# Nanobody design against a Paramecium SCP2 domain-containing protein

## Sequences and site

Target, an SCP2 domain-containing protein from Paramecium (possibly one domain of it): MHSDPIFVFMASKGLSDKLRKKVKGKICFKVIRGSEHKLWLIDIDSKKVIPDTSKDADTIFNIQDDDMVCFSKGQTNLRTLFMRKKLVIEGDFANAIRFTSDLLPKMPLL

Starting binder, a 114-residue nanobody (VHH): QVQLVETGGGLVQPGGSLRLSCTASGFTSNDNLMTWYRQAPGKQRELVAVINSRSGEPNYTDSVRGRFTISRDNTKNMVYLQMNSLKPEDTAVYYCNVYGSDSWGQGTQVTVSS

Computed backbone of the complex, before any changes:
């Protein structure tokens, strides 16, 4: 997935204080590209990013790989993607408002 | 258009080492993330390692952490992947790329076989 570096950086650096203060519980990103998908579980309480599981997720964001990259760059947000029917949310919808792009690692532009 | 050339693959015994090289050009920013991916037969291409071109900060997936080292030569615009303690499951075609690019090189085959 083109978005994989975002989650690898989060996993290695640990979760920021801003993220832990604004978002609660377990957030899964299900990143989709064609017929493929990749799961990334962000566990706020344990301060970990776990690949390939959605276990006990409070929210699952079903998001296209390209949209995830755009989100990481601040070019869109999860609320906008949801309203345009490009994001499918399972579970707690409020997390789409709380999880703003500034909570992700800064990714260099190409 | 980004252009990518991977070299340095080969056949090696388990526990052995290889160093892969990547030349990347055709991008418009001096601040990039350089990436290594691999694709084993019948599997999806997976991320292996990343390095920030400006800061030199590396990152790795858990399957290679502690065994592989990504680095960059600022003077030659080269990116390297030093692979130590190689295992049969590391057998794949290895690709370098730049974050956000849809362009891919031919890759370089790494085969780890007893």
């Amino acid at each position: 997935m083109h978005s994989d570096p975002i989650f690898v950086f989060m996993a290695s650096k640990g979760l920021s204080d801003k993220l832990r203060k604004k978002v609660k519980g377990k957030i899964c990103f299900k990143v989709i590209r064609g017929s493929e998908h990749k799961l990334w579980l962000i566990d706020i309480d344990s301060k970990k990013v776990i690949p390939d599981t959605s276990k006990d997720a409070d929210t699952i964001f079903n998001i296209q790989d390209d949209d995830m990259v755009c989100f990481s760059k601040g070019q869109t947000n999860l609320r906008t993607l949801f309203m345009r029917k490009k994001l499918v949310i399972e579970g707690d919808f409020a997390n789409a408002i709380r999880f703003t792009s500034d909570l992700l690692p800064k990714m260099p532009l190409l | 258009q980004v252009q990518l050339v991977e070299t340095g693959g080969g056949l090696v015994q388990p526990g052995g080492s290889l160093r892969l090289s990547c030349t990347a050009s055709g991008f418009t920013s001096n601040d990039n993330l350089m990436t290594w991916y691999r694709q084993a037969p019948g599997k999806q291409r997976e991320l292996v390692a990343v390095i920030n071109s400006r800061s030199g900060e590396p990152n790795y997936t858990d399957s290679v952490r502690g065994r592989f080292t990504i680095s960059r030569d600022n003077t030659k615009n080269m990116v390297y992947l030093q692979m130590n303690s190689l295992k049969p499951e590391d057998t794949a075609v290895y690709y370098c790329n730049v974050y956000g690019s849809d362009s891919w090189g031919q890759g370089t085959q790494v085969t780890v076989s007893s």

The site includes the target's helical residues D4, P5, I6, V8, F9, S12, K13, V69, S72 and K73, strand residues E36 and P51, and loop residues M1, H2 and M107 to L110. Numbering is sequential along each chain, with no antibody scheme applied.

All structures and effects described here are computed predictions, and none has been measured. Each mutant is compared with the parent sequence, meaning the best design up to that point. The starting binder has no reliable pose on the target, so its residues have no assigned contacts.

## The three CDR loops

D31N replaces an unplaced CDR1 aspartate with its neutral amide. Predicted effect on affinity: essentially none. The pose remains uncertain, and the change is dropped. Removing this charge alone seems insufficient to settle the binder.

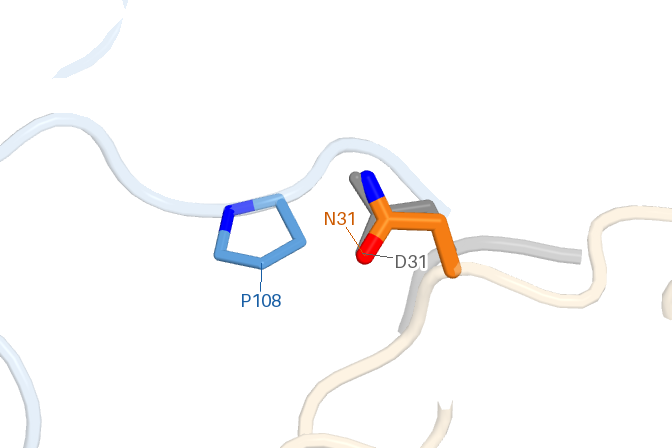
Binder change D31N with target P108, showing the old side chain in gray, the new one in orange and target residues in blue. Only one of the repeated predictions is pictured each time, with dashes for its possible hydrogen bonds; the text follows the consensus of the predictions, so the two can differ.

N59D adds a negative charge in CDR2, where the asparagine has no known partner. Applied to this binder, it is predicted to be about neutral for binding. The side chain keeps nearly the same shape, no clear pose emerges, and N59 stays.

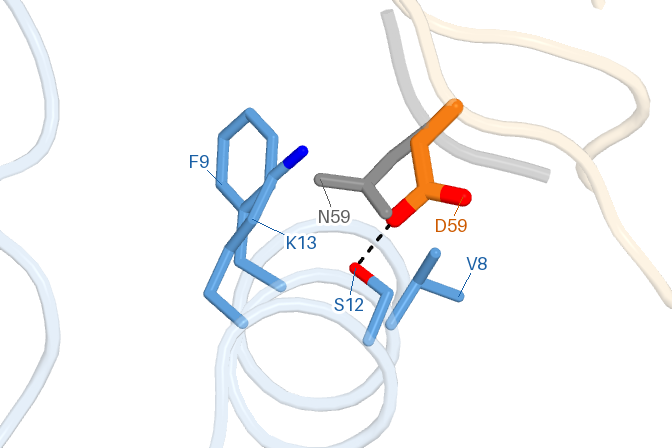
N59D with target V8, F9, S12 and K13.

S101T adds a methyl group to a CDR3 serine with no assigned contacts. The mutant is expected to underperform the parent sequence. Branching next to the backbone may constrain the loop, but there is no dependable pose to check this against.

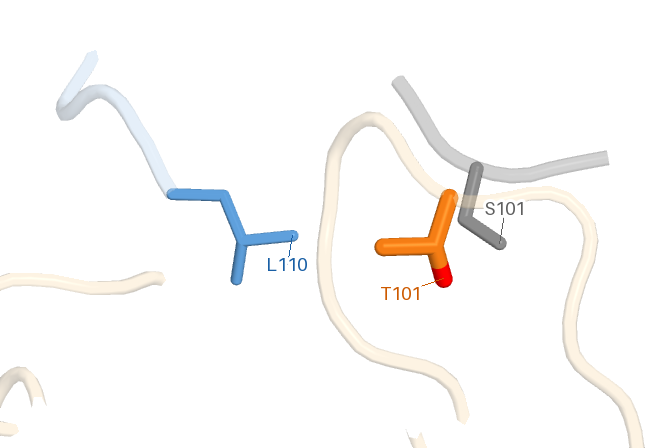
S101T with target L110.

L33Y+V98I enlarges two unplaced hydrophobic residues, in CDR1 and CDR3 respectively. The pair weakens predicted affinity for the target. The binder is still not placed with confidence, and the loss cannot be assigned to either change.

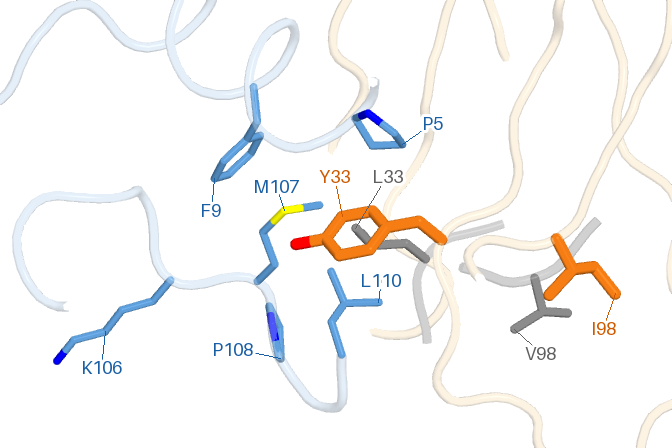
L33Y+V98I with target P5, F9, K106, M107, P108 and L110.

T28Y+Y99S adds an aromatic ring to CDR1 and removes one from CDR3, at positions without established contacts. Modelled effect on affinity: detrimental. The pose stays unresolved. Losing the broad packing surface of Y99 is a possible cause, though T28Y could also be responsible.

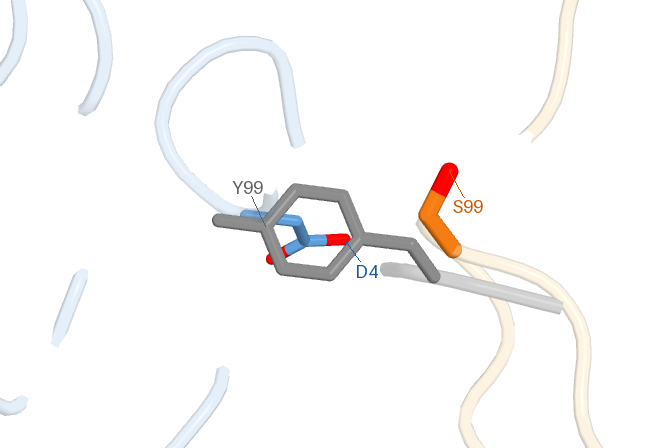
Y99S with target D4, the old binder laid onto the new pose.

## CDR2 and the loops beside it

V50D puts a carboxylate at the start of CDR2, replacing a valine with no known target contact. It is predicted to be detrimental to binding. No trustworthy pose appears. This position normally lies on the nanobody's sheet face, where a charge could be costly to bury.

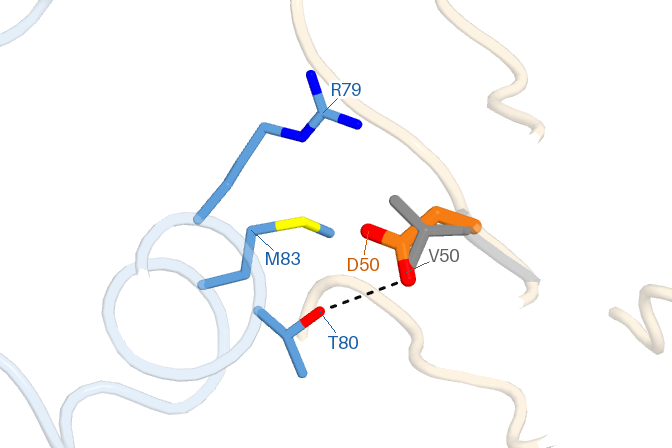
V50D with target R79, T80 and M83, the old binder laid onto the new pose.

L33R exchanges the unplaced CDR1 leucine for a long, positively charged side chain. The mutant is computed to bind less well than the parent sequence, again without a settled pose. Both tyrosine and arginine are larger and more polar than leucine, so a compact hydrophobic residue may suit this position.

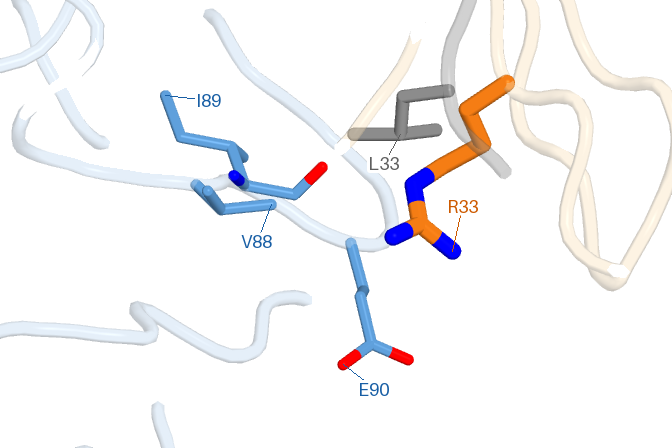
L33R with target V88, I89 and E90, the old binder laid onto the new pose.

D31I+D102G removes an aspartate from each of CDR1 and CDR3, neither with an identified partner. Together the changes lower expected affinity. The binder's placement remains unclear, so contacts offer no explanation, and the starting sequence is still the parent.

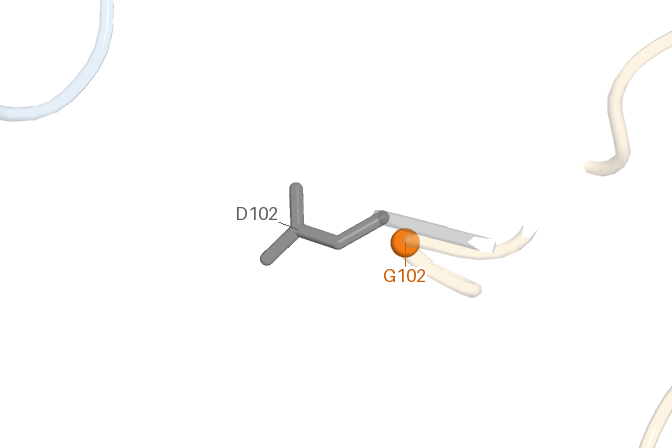
D102G, the old binder laid onto the new pose, with no target residue close enough to draw.

N59G removes the side chain of the unplaced CDR2 asparagine. Predicted effect on affinity: strongly beneficial, and this mutant becomes the parent sequence. The binder now takes a defined pose, with G59 just grazing target V8, F9 and S12. Such light contact is unlikely to supply the gain itself. More probably, glycine gives the clearance or backbone freedom to approach the helix, which neither asparagine nor aspartate allows.

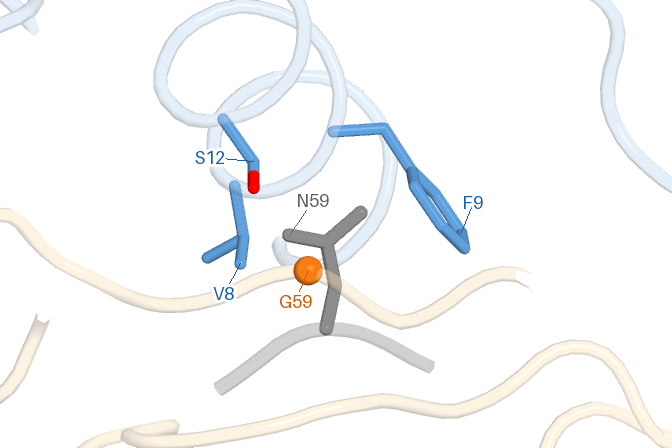
N59G with target V8, F9 and S12.

## The target's N-terminal helix and C-terminal tail

N32F places an aromatic ring in CDR1, where the asparagine only brushes target L110. Applied to this binder, it is predicted to be roughly neutral and is not kept. F32 brushes target P108 instead, and binder Y37 gains a hydrogen bond to target D4. The ring seems too peripheral to bury much surface.

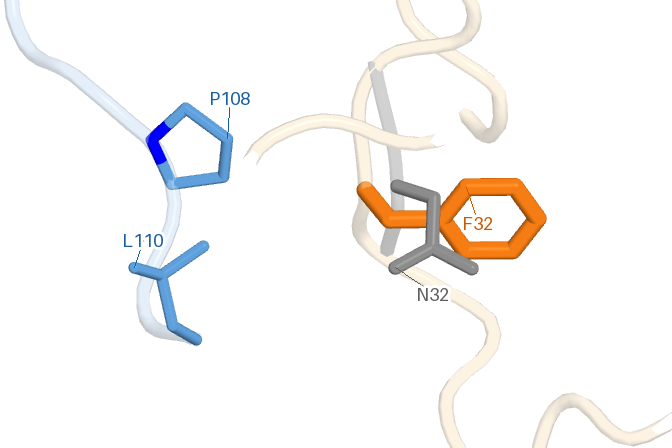
N32F with target P108 and L110.

D102S removes a CDR3 carboxylate that forms a salt bridge with target R33. The mutant is expected to underperform the parent sequence, so D102 stays. The serine finds no lasting partner. Binder N52, V98 and Y99 gain packing against target F9, L110 and I6, respectively. However, binder L33 leaves target P5, and binder R65 and Y99 lose their hydrogen bonds to the backbone of target A11 and H2. The salt bridge may help hold this arrangement together.

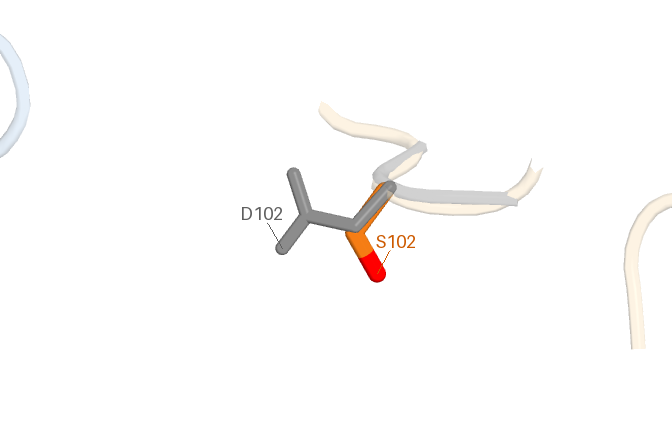
D102S, the old binder laid onto the new pose, with no target residue near enough to show.

G59E puts a long acidic side chain where the CDR2 glycine lightly meets target V8, F9 and S12. It sharply weakens predicted affinity. E59 does pack against F9 and S12 and hydrogen-bonds to S12. Binder Q44 also reaches target E36, and binder Y99 reaches target I6 and S72. Yet the L33 packing on target P5 and the R65 and Y99 bonds to the target backbone are lost. A side chain at 59 probably displaces the binder, at a cost its new contacts cannot repay.

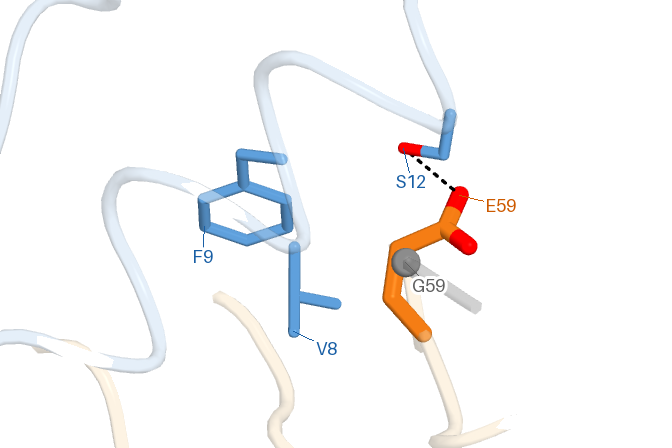
G59E with target V8, F9 and S12.

N32D+Y99N alters CDR1 and CDR3. N32 has only a glancing contact with target L110, whereas Y99 lies against target H2, P5, M107 and L110 and hydrogen-bonds to the H2 backbone. Modelled effect on affinity: strongly detrimental. The binder no longer has a reliable pose. A small amide probably cannot replace the ring that spans the helix and tail, in keeping with the Y99S mutant, although the new charge at 32 may contribute.

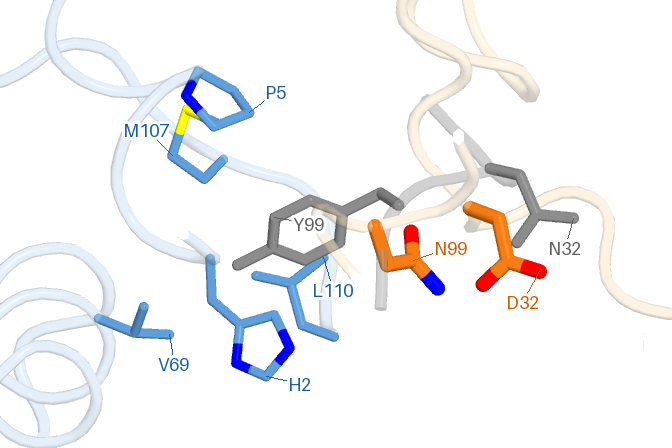
N32D+Y99N with target H2, P5, V69, M107 and L110.

V50L+Y99F lengthens the CDR2 valine that rests on target F9 and removes the hydroxyl from the CDR3 tyrosine that contacts target H2, P5, M107 and L110. The pair is predicted to be beneficial for binding and joins N59G in the parent sequence. L50 covers target P5, V8 and F9, while F99 sits against P5, I6 and M107 without the bond to H2. Binder V2, D31 and T35 gain packing on target L110, P108 and P5, respectively. The L33 contact with P5, the R65 bond to A11 and the D102 salt bridge with R33 all disappear. A better fit to the nonpolar helix face plausibly outweighs those losses, but neither change can be credited alone.

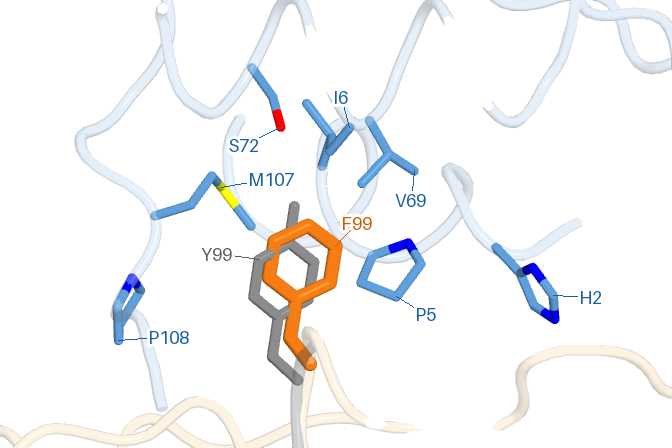
Y99F with target H2, P5, I6, V69, S72, M107 and P108, the old binder laid onto the new pose.

## CDR1 and CDR3 around the tail

D31T+F99Y changes the CDR1 aspartate resting on target P108 and restores the hydroxyl to the CDR3 ring lying against target P5, I6 and M107. The mutant is computed to bind less well than the parent sequence. The pose shifts: T31 has no stable contact, and Y99 regains its bond to the target H2 backbone, packing only on H2 and P5. Binder L33 returns to P5 and Y37 bonds to target D4, but binder V2, T35 and Q44 lose their packing. Binder E46 also comes close to the like-charged target D52. The hydroxyl may draw the ring away from its nonpolar partners, though D31T could equally explain the decline.

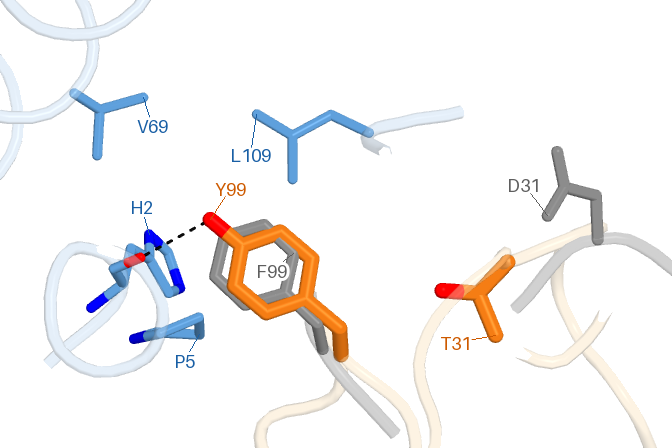
D31T+F99Y with target H2, P5, V69 and L109, the old binder laid onto the new pose.

D102S is now made in a parent sequence whose CDR3 aspartate has no persistent target contact. It improves predicted affinity and is carried forward. The serine has no persistent contact either, so contacts do not explain the gain. The contrast with the earlier D102S mutant suggests that the carboxylate is useful only while it pairs with target R33.

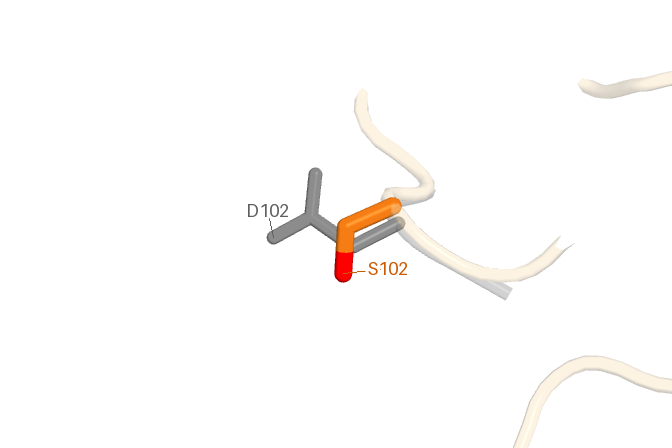
D102S, with no target residue close enough to draw.

D31R reverses the charge and lengthens the CDR1 side chain that packs against target P108. Predicted effect on affinity: strongly detrimental, so D31 stays. R31 only skims target P108 and L109, and binder T35 loses its contact with target P5. Arginine's length or charge may prevent CDR1 from sitting closely against the tail.

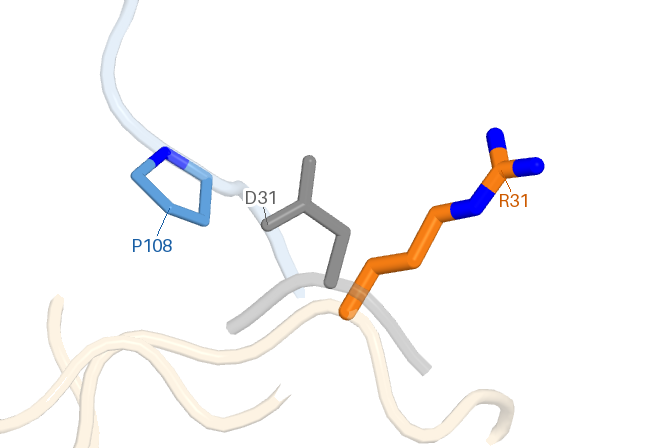
D31R with target P108.

## The resulting interface

The best design carries V50L+N59G+Y99F+D102S. It is predicted to bind far better than the starting nanobody, with moderate confidence in the modelled interface.

Final binder: QVQLVETGGGLVQPGGSLRLSCTASGFTSNDNLMTWYRQAPGKQRELVALINSRSGEPGYTDSVRGRFTISRDNTKNMVYLQMNSLKPEDTAVYYCNVFGSSSWGQGTQVTVSS

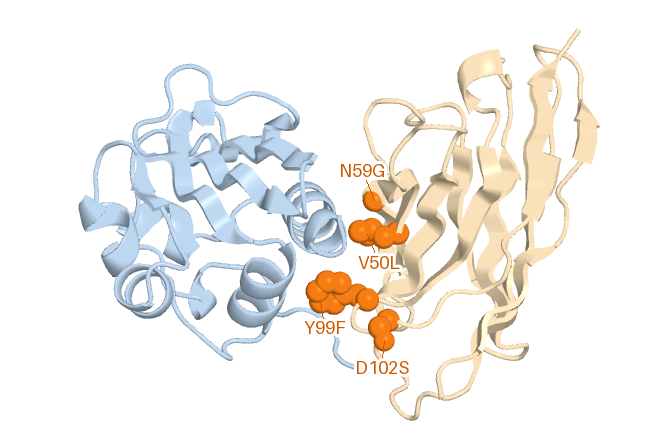
The whole final complex, with the target in pale blue, the binder in pale orange and side chains that differ from the start as orange spheres.

The predictions favor a largely nonpolar surface against the target's N-terminal helix. Binder T35, Y37, L47, L50 and F99 surround target P5. L47 also meets target D4 and V8, L50 covers V8 and F9, and F99 reaches I6, V69 and M107. An aliphatic residue at 50 and an aromatic ring at 99 suit this patch, with leucine and phenylalanine the best pairing tried.

At the target's tail, binder V2, F27 and V98 provide hydrophobic packing on L110. Binder D31 and L33 rest on P108, with L33 also touching target F9. The polar anchor is target S12, which hydrogen-bonds to binder E57 and the backbone of P58, while binder Q44 packs against target E36. Next to the S12 anchor, the predictions favor glycine at binder position 59 over every side chain tried. At 102 they favor serine once the salt bridge is absent.

They disfavor aspartate at 50, arginine at 31 or 33 and threonine at 101. Small polar residues at 99 also look best avoided, although they appear only in double mutants. Above all, the modelled interface rewards a close fit across the helix and tail, and an added hydrogen bond that disturbs that fit is not expected to help.